The target is a DUF6894 domain-containing protein from an unclassified Bosea.

Target sequence: MPNYKITTESDHGRDDSDERIKFPDAKAAADDAQIALTEMARDRMPNGERARFGVEIEDEKGKRIYRASLDFKAEAGEEVERDAKARKQKKRESS

Starting minibinder sequence: GYIRYTLKLKFETDKGNTYEIKISAEAPDSEESIKDLIAELKDLVEEVIKANKDLIEKEFEEEEQ

The predicted pose of the binder on its target:
């Protein structure tokens, strides 16, 4: 079974382990990477204004075969109200 | 007031295909509304990742042939 290098990344740091994990193929490695991304988001999302999570898989040759990231952003009421005002201005100009 | 949460998922395969999904949700600025919104966002993240998993499986199956 081929070995794959998995790198994970978040606002708390990057996990660039030298350890490799054996998977039957690239699809199996990508599936595991998606699970890891979900676990990170589930653990970190509730309490931040912004969070970014990433995962990357390289094959034995160092070729990137999969990369994914999830960005989470919370905007306070000031920005939300500004967008609402912009929509009202745009609607008025169209009329 | 209101608060807006935005989720952006981006992934890229070894074929160079790039996929991006963006979801936004707004809720009143209260502790109860924010807790409910966060729970909905967690469910949405799982649905988005599941849809992307199906797409990735199809791409990898095509490469095998």
């Amino acid at each position: 079974m081929p070995n794959y290098k998995i790198t994970t990344e978040s606002d708390h740091g990057r996990d660039d382990s030298d350890e490799r994990i054996k998977f039957p193929d690239a699809k199996a490695a990508a599936d595991d990477a998606q699970i890891a991304l979900t676990e990170m988001a589930r653990d970190r999302m509730p309490n931040g204004e912004r969070a970014r999570f990433g995962v990357e898989i390289e094959d034995e040759k160092g070729k990137r075969i999969y990369r994914a990231s999830l960005d989470f952003k919370a905007e306070a009421g000031e920005e939300v109200e500004r967008d609402a005002k912009a929509r009202k201005q745009k609607k008025r100009e169209s009329s | 007031g209101y608060i807006r949460y935005t989720l952006k998922l981006k992934f890229e395969t070894d074929k160079g295909n790039t996929y991006e999904i963006k979801i936004s949700a707004e809720a009143p600025d209260s502790e109860e509304s924010i807790k409910d919104l966060i729970a909905e966002l967690k469910d949405l993240v799982e649905e988005v990742i599941k849809a992307n998993k199906d797409l990735i499986e199809k791409e990898f199956e095509e490469e095998e042939q």

All structures and outcomes here are computed predictions about the binding interface, not measurements.

## Candidate 1

What does D14G+K42F do to the starting binder? Its loop residue D14 touches target I65 and shares a backbone hydrogen bond with it, while K42, in the helix, rests on target M45.

Prediction: The effect is positive, and both swaps are kept. G14 retains the backbone bond, and F42 lies against target T38, A41, R42 and M45. A ring probably covers this stretch of target helix better than lysine, though neither swap is tested alone.

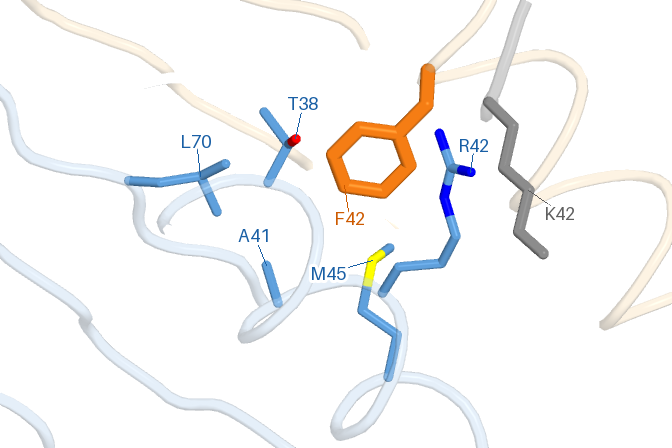
K42F near target T38, A41, R42 and M45, with the old binder laid onto the new pose (old side chain gray, new orange, target residues blue). Only one of the repeated predictions is pictured each time, with dashes for its possible hydrogen bonds; some don't hold up in repeat predictions, and the text doesn't count them.

## Candidate 2

How does Y5L+E12K+F42Y+I49V fare? In the binder's first strand, Y5 touches target M45 and A74 and hydrogen-bonds to the M45 backbone, while E12 forms a backbone bond and salt bridge with target R67. In the helix, F42 covers its new patch and I49 meets target Q34.

Prediction: This candidate is far inferior by the score and is dropped. It cannot be placed reliably on the target, so contacts cannot explain the result.

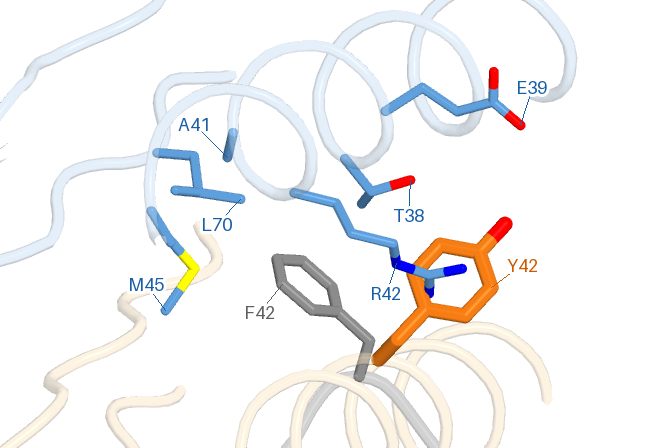
F42Y near target T38, R42 and M45, with the variant laid onto the earlier design's pose.

## Candidate 3

What follows from I49L+E62Q? Binder I49 touches target Q34, and loop residue E62 has no lasting partner on the target.

Prediction: The pair is predicted to be harmless, but brings no clear gain and is not kept. L49 still meets target Q34 and Q62 stays free, so these conservative swaps seem to change little.

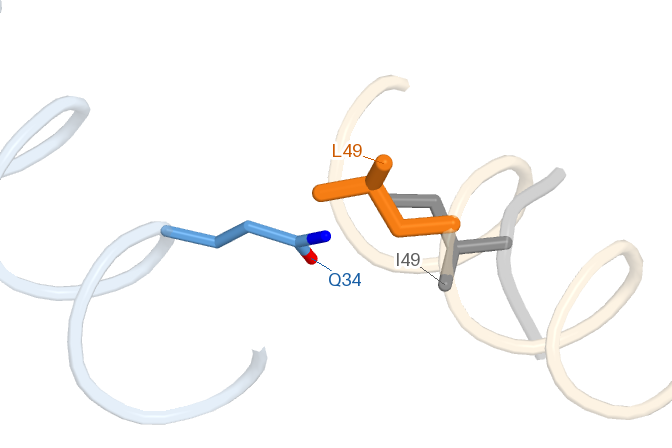
I49L beside target Q34.

## Candidate 4

What happens with two new rings, E12F+G14Y? Binder E12 holds target R67 by backbone bond and salt bridge, and G14 bonds to the backbone of target I65.

Prediction: The effect is about neutral, and the best design so far stands. F12 keeps its backbone bond and leans on R67 without the salt bridge, while Y14 trades its bond for packing against I65. Gains and losses may cancel.

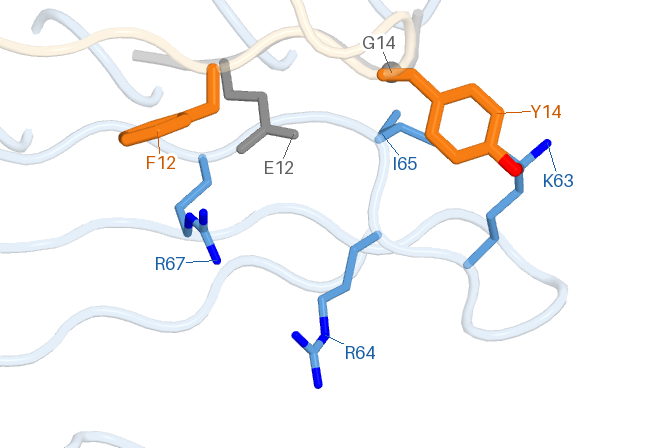
E12F+G14Y near target I65 and R67.

## Candidate 5

How does Y5F+F42E compare? Binder Y5 bonds to the backbone of target M45, and F42 spans target T38, A41, R42 and M45.

Prediction: The swaps are predicted to impair binding and are discarded. F5, lacking the hydroxyl, loses the bond and touches target F72 and A74. E42 forms a salt bridge with target R42 but leaves T38 and A41. The charge pair apparently cannot repay these losses.

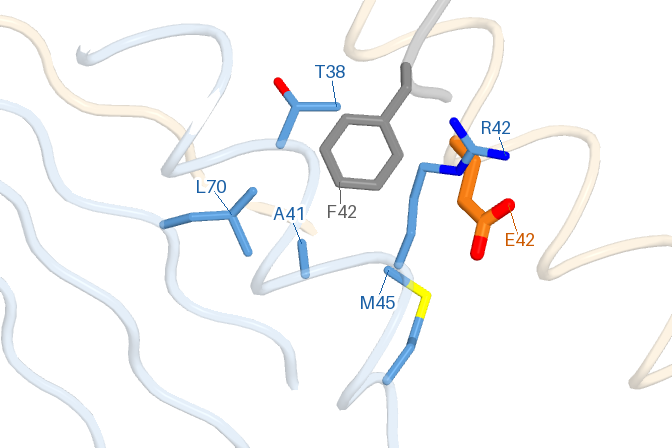
F42E near target T38, A41, R42 and M45.

## Candidate 6

What does I49R+K53L do in the binder's helix? I49 rests on target Q34, and K53 makes no consistent contact.

Prediction: Superior by the score, this becomes the best design so far. R49 forms a salt bridge with target D31, hydrogen-bonds to Q34 and touches I35. L53 settles against target K27, A30 and D31, and binder N52 gains bonds to target Q34 and Y66. Arginine plausibly satisfies the polar groups here while leucine covers the carbon surface beside them.

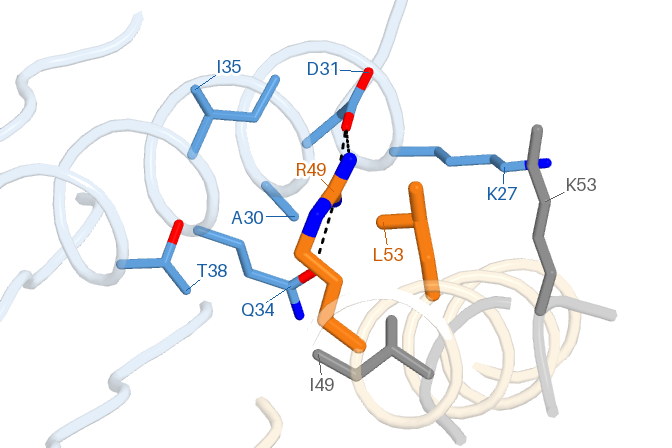
I49R+K53L near target K27, A30, D31 and Q34, with the old binder laid onto the new pose.

## Candidate 7

What comes of E26I+E46D+D54E+E63I? E26, in the binder's second strand, touches target A84 and pairs with R87. In the helix, D54 pairs with target K27. Neither helix residue E46 nor loop residue E63 has a regular partner.

Prediction: The set is predicted to be helpful, and all four swaps carry forward. I26 lies against target D83 and A84, I63 reaches target I65, E54 keeps the salt bridge, and D46 stays free. Binder F60 gains target A30 and Y66, though N52 loses its bonds. Added nonpolar contact is a possible reason, but no single swap can take credit.

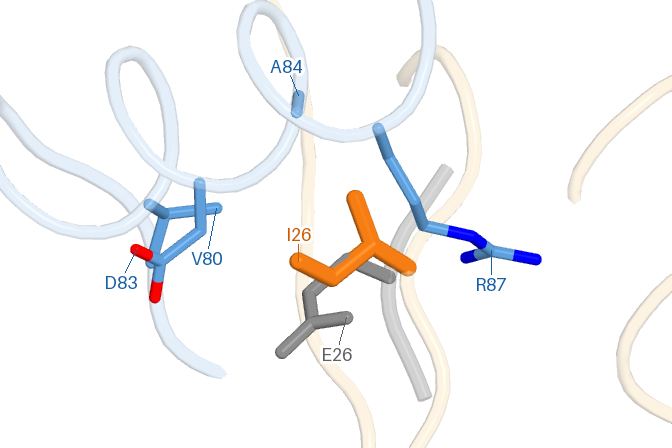
E26I near target D83, A84 and R87.

## Candidate 8

How does the binder respond to R4H+G14A+L41K+E64V? Strand residue R4 forms salt bridges with target E75 and D83 and touches V80. G14 bonds to target I65, and helix residue L41 grazes target M45. Loop residue E64 hydrogen-bonds to target Y4 and the A26 backbone.

Prediction: The effect is strongly negative, and nothing is kept. H4 retains only a backbone bond to E75, and K41 and V64 make no lasting contact, although A14 adds packing against I65. Lost polar links at both ends of the binder probably contribute.

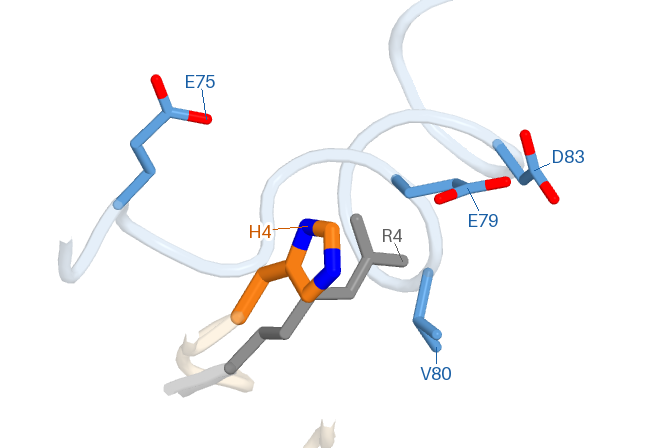
R4H near target E75, V80 and D83.

## Candidate 9

What if two side chains shorten, as in L7A+E64D? Binder L7, in the first strand, touches target M45 and F72, and E64 bonds to target Y4 and A26.

Prediction: This candidate is inferior by the score and is set aside. A7 no longer reaches M45, and binder Y5 loses its bond there. D64 keeps its bonds but sits near the like charge of target D25. Thinner packing, repulsion or both may outweigh new contacts with target R42 and P46.

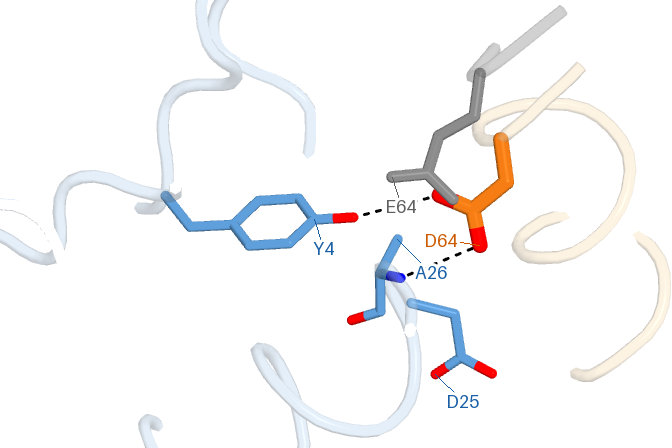
E64D near target Y4, D25 and A26.

## Candidate 10

And L7E+E64Q at the same positions? Again binder L7 starts against target M45 and F72, and E64 against target Y4 and A26.

Prediction: The pair is predicted to be harmful and is dropped. Q64 preserves both hydrogen bonds, but E7 only skims the target, and binder Y5 loses its bond to M45. A charge among nonpolar neighbors is the likelier cause.

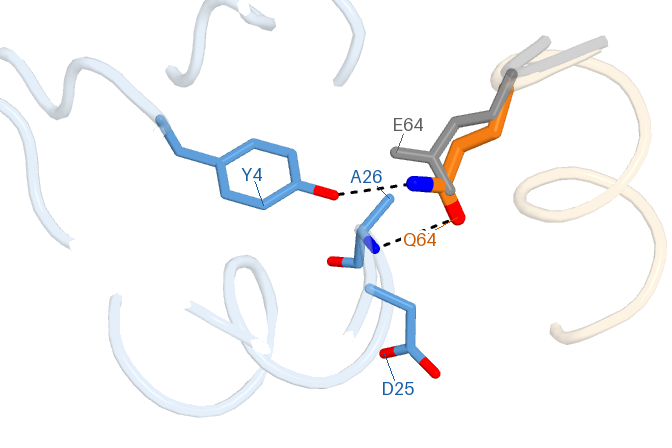
E64Q near target Y4, D25 and A26.

## Candidate 11

Where does E12Y+R49F+F60Y+E64R lead? Binder E12 bonds to the backbone of target R67, and R49 engages target D31 and Q34. Helix residue F60 touches target A26, K27, A30 and Y66, and E64 bonds to target Y4 and A26.

Prediction: The effect is negative, so the best design so far stays. Y12 keeps the backbone bond. F49 meets target Q34, L37 and T38 but forfeits the salt bridge, Y60 shifts to target A26 and I65, and R64 disengages. The missing polar links may matter most, though four swaps blur the cause.

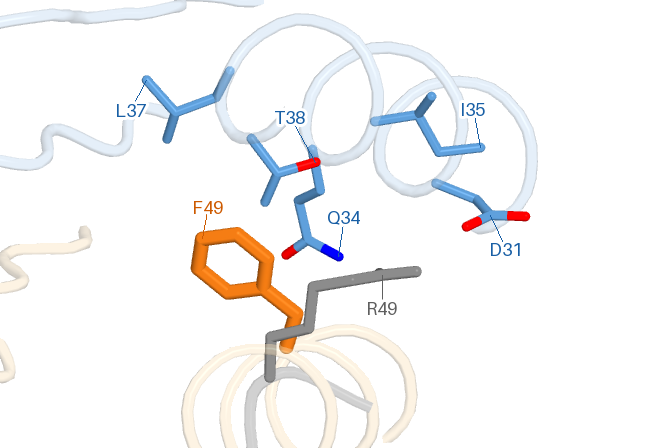
R49F near target D31, Q34, L37 and T38.

## Candidate 12

What is the effect of K10E+F42E? Binder K10 pairs through its strand backbone with target S69, and F42 covers target T38, A41, R42 and M45.

Prediction: These swaps are predicted to impair binding and are not adopted. E10 keeps the backbone bond, while E42 is left with only a salt bridge to target R42. Together with candidate 5, this suggests that the patch rewards broad packing over charge pairing.

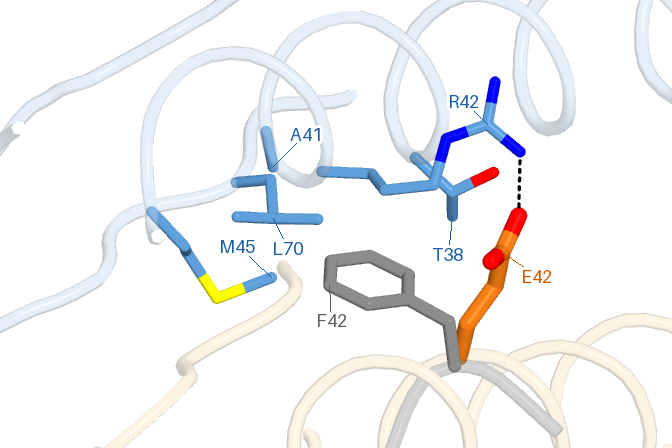
F42E beside target T38, A41, R42 and M45.

## Candidate 13

How does R49I+E64D turn out? Binder R49 has a salt bridge to target D31 and a hydrogen bond to Q34, and E64 bonds to target Y4 and A26.

Prediction: It is inferior by the score and is discarded. I49 merely touches Q34, D64 loses its partners this time, and binder E54 and E57 lose their salt bridges to target K27. The thinner polar network probably accounts for the decline.

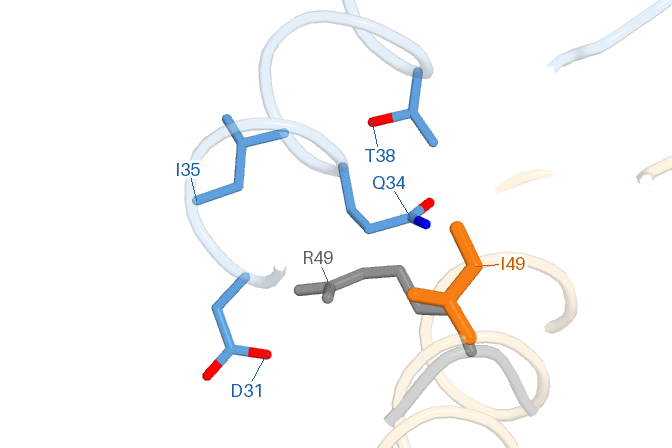
R49I near target D31 and Q34.

## Candidate 14

What do two methionines, F11M+E57M, bring? Binder F11, in the first strand, touches target Q34, Y66 and A68, and helix residue E57 forms a salt bridge with target K27.

Prediction: The effect is negative, and neither is kept. M11 reaches only Y66, and M57 touches K27 without pairing charges. Flexible, neutral methionine may be a poor substitute for the ring, the acid or both.

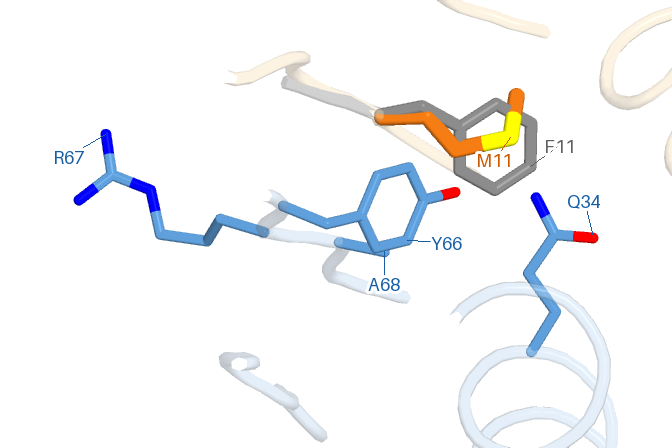
F11M near target Q34, Y66 and A68.

## Candidate 15

What about T13W+S24T? T13, in the binder's first strand, only brushes target I65 and Y66, and S24, in the second, has no settled contact.

Prediction: The pair is predicted to improve binding and is carried forward. W13 rests against target Y66, and T24 just reaches target R87. Binder F42 adds target L70 and I26 adds R87, while F11 and F60 shed some contacts. The large tryptophan ring plausibly fills space that threonine leaves open, though its effect is not isolated.

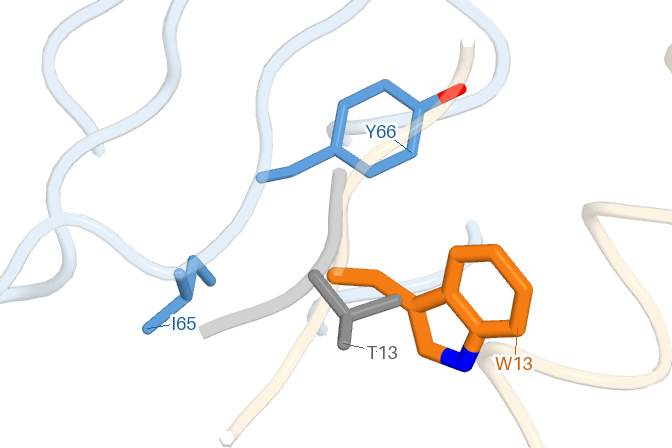
T13W beside target I65 and Y66.

## Candidate 16

How does Y5L+N52T perform? Binder Y5 touches target M45 and A74 and bonds to the M45 backbone, and helix residue N52 again bonds to target Q34 and Y66.

Prediction: The swaps are predicted to be very harmful and are dropped. L5 keeps only A74, and T52 only Q34. Each original residue links two parts of the target, which may explain the size of the loss.

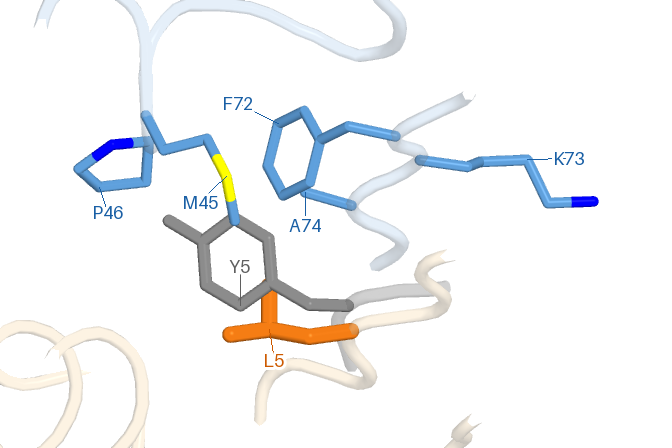
Y5L near target M45 and A74.

## Candidate 17

What happens with a different pairing, Y5L+I56F? Binder Y5 spans target M45 and A74, and helix residue I56 touches target A26, A30 and Y66.

Prediction: Inferior by the score, this candidate is set aside. F56 adds target K27 and I65, but L5 again loses M45, as does binder L7, and G14 loses its backbone bond. Extra helix contact seemingly cannot make up for the looser strand.

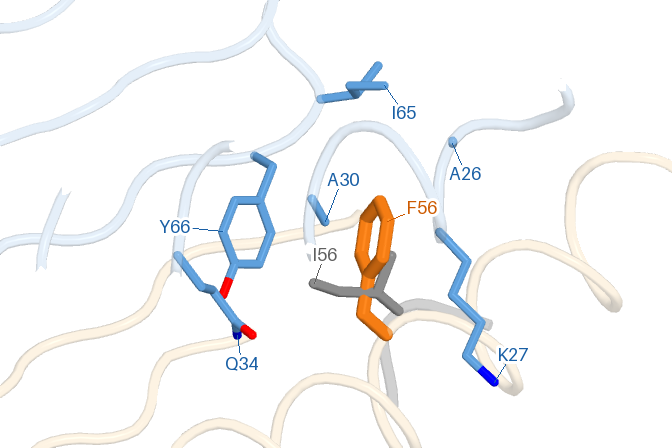
I56F near target A26, K27, A30, I65 and Y66.

## Candidate 18

What results from K10R+F11Y+F42Y+E54K? Binder K10 bonds to the backbone of target S69, and F11 touches target A68. F42 covers target T38, A41, R42, M45 and L70, and E54 pairs with target K27.

Prediction: The effect is negative, and the swaps are not kept. R10 holds the backbone bond and Y11 adds target Q34, but Y42 retains only T38 and R42, and K54 loses the salt bridge. A hydroxyl may fit poorly in the largely nonpolar patch, and the charge reversal may add to the cost.

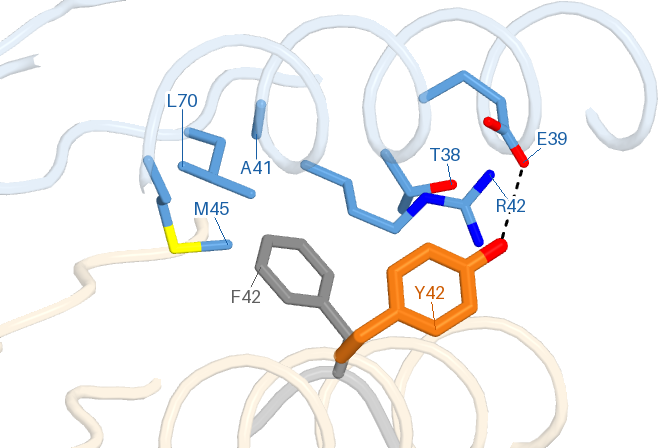
F42Y near target T38, A41, R42, M45 and L70.

## Candidate 19

How do polar replacements in the helix, L41N+L53Q, fare? Binder L41 lightly touches target M45, and L53 lies against target K27, A30, D31 and Q34.

Prediction: They are predicted to impair binding greatly and are discarded. N41 has no stable contact, Q53 keeps only D31, and binder Y5, R49 and E54 each lose a polar link. The leucines may help seat the helix, L41 perhaps by supporting the binder's own fold.

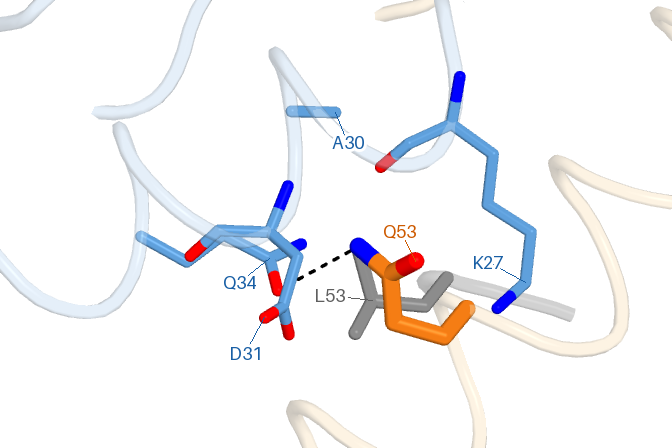
L53Q near target K27, A30, D31 and Q34.

## What the predictions favor

The best design overall is candidate 15, far superior to the start by the score and with a confidently predicted interface. It carries T13W+D14G+S24T+E26I+K42F+E46D+I49R+K53L+D54E+E63I.

Final sequence: GYIRYTLKLKFEWGKGNTYEIKITAIAPDSEESIKDLIAELFDLVDEVRKANLELIEKEFEEIEQ

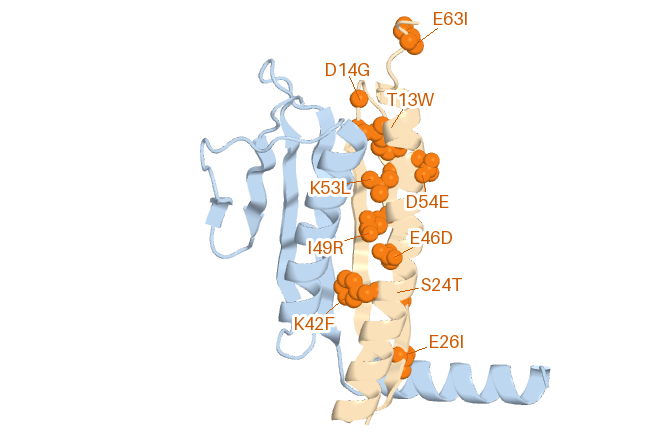
The whole final complex, with the target pale blue, the binder pale orange and side chains that differ from the start as orange spheres.

The predictions favor a binder whose residues 4 to 14 pair backbone to backbone with the target strand from E75 to I65. Along it, they prefer arginine at 4 for the target's acidic E75, E79 and D83, tyrosine at 5 to bond to the target M45 backbone, leucine at 7 beside target M45 and L70, and aromatic rings at 11 and 13 near target A68 and Y66.

On the binder's helix, they favor phenylalanine at 42 against the target's M45 patch, arginine at 49 and asparagine at 52 around target Q34, leucine at 53 over target A30, and acids at 54 and 57 facing target K27. Binder I26, I56 and F60 add nonpolar contact.

Because the swaps come in groups, these preferences are inferences. The predictions disfavor candidates that replace binder R4, Y5 or R49, shrink or charge L7, put an acid or hydroxyl at 42, or make both L41 and L53 polar.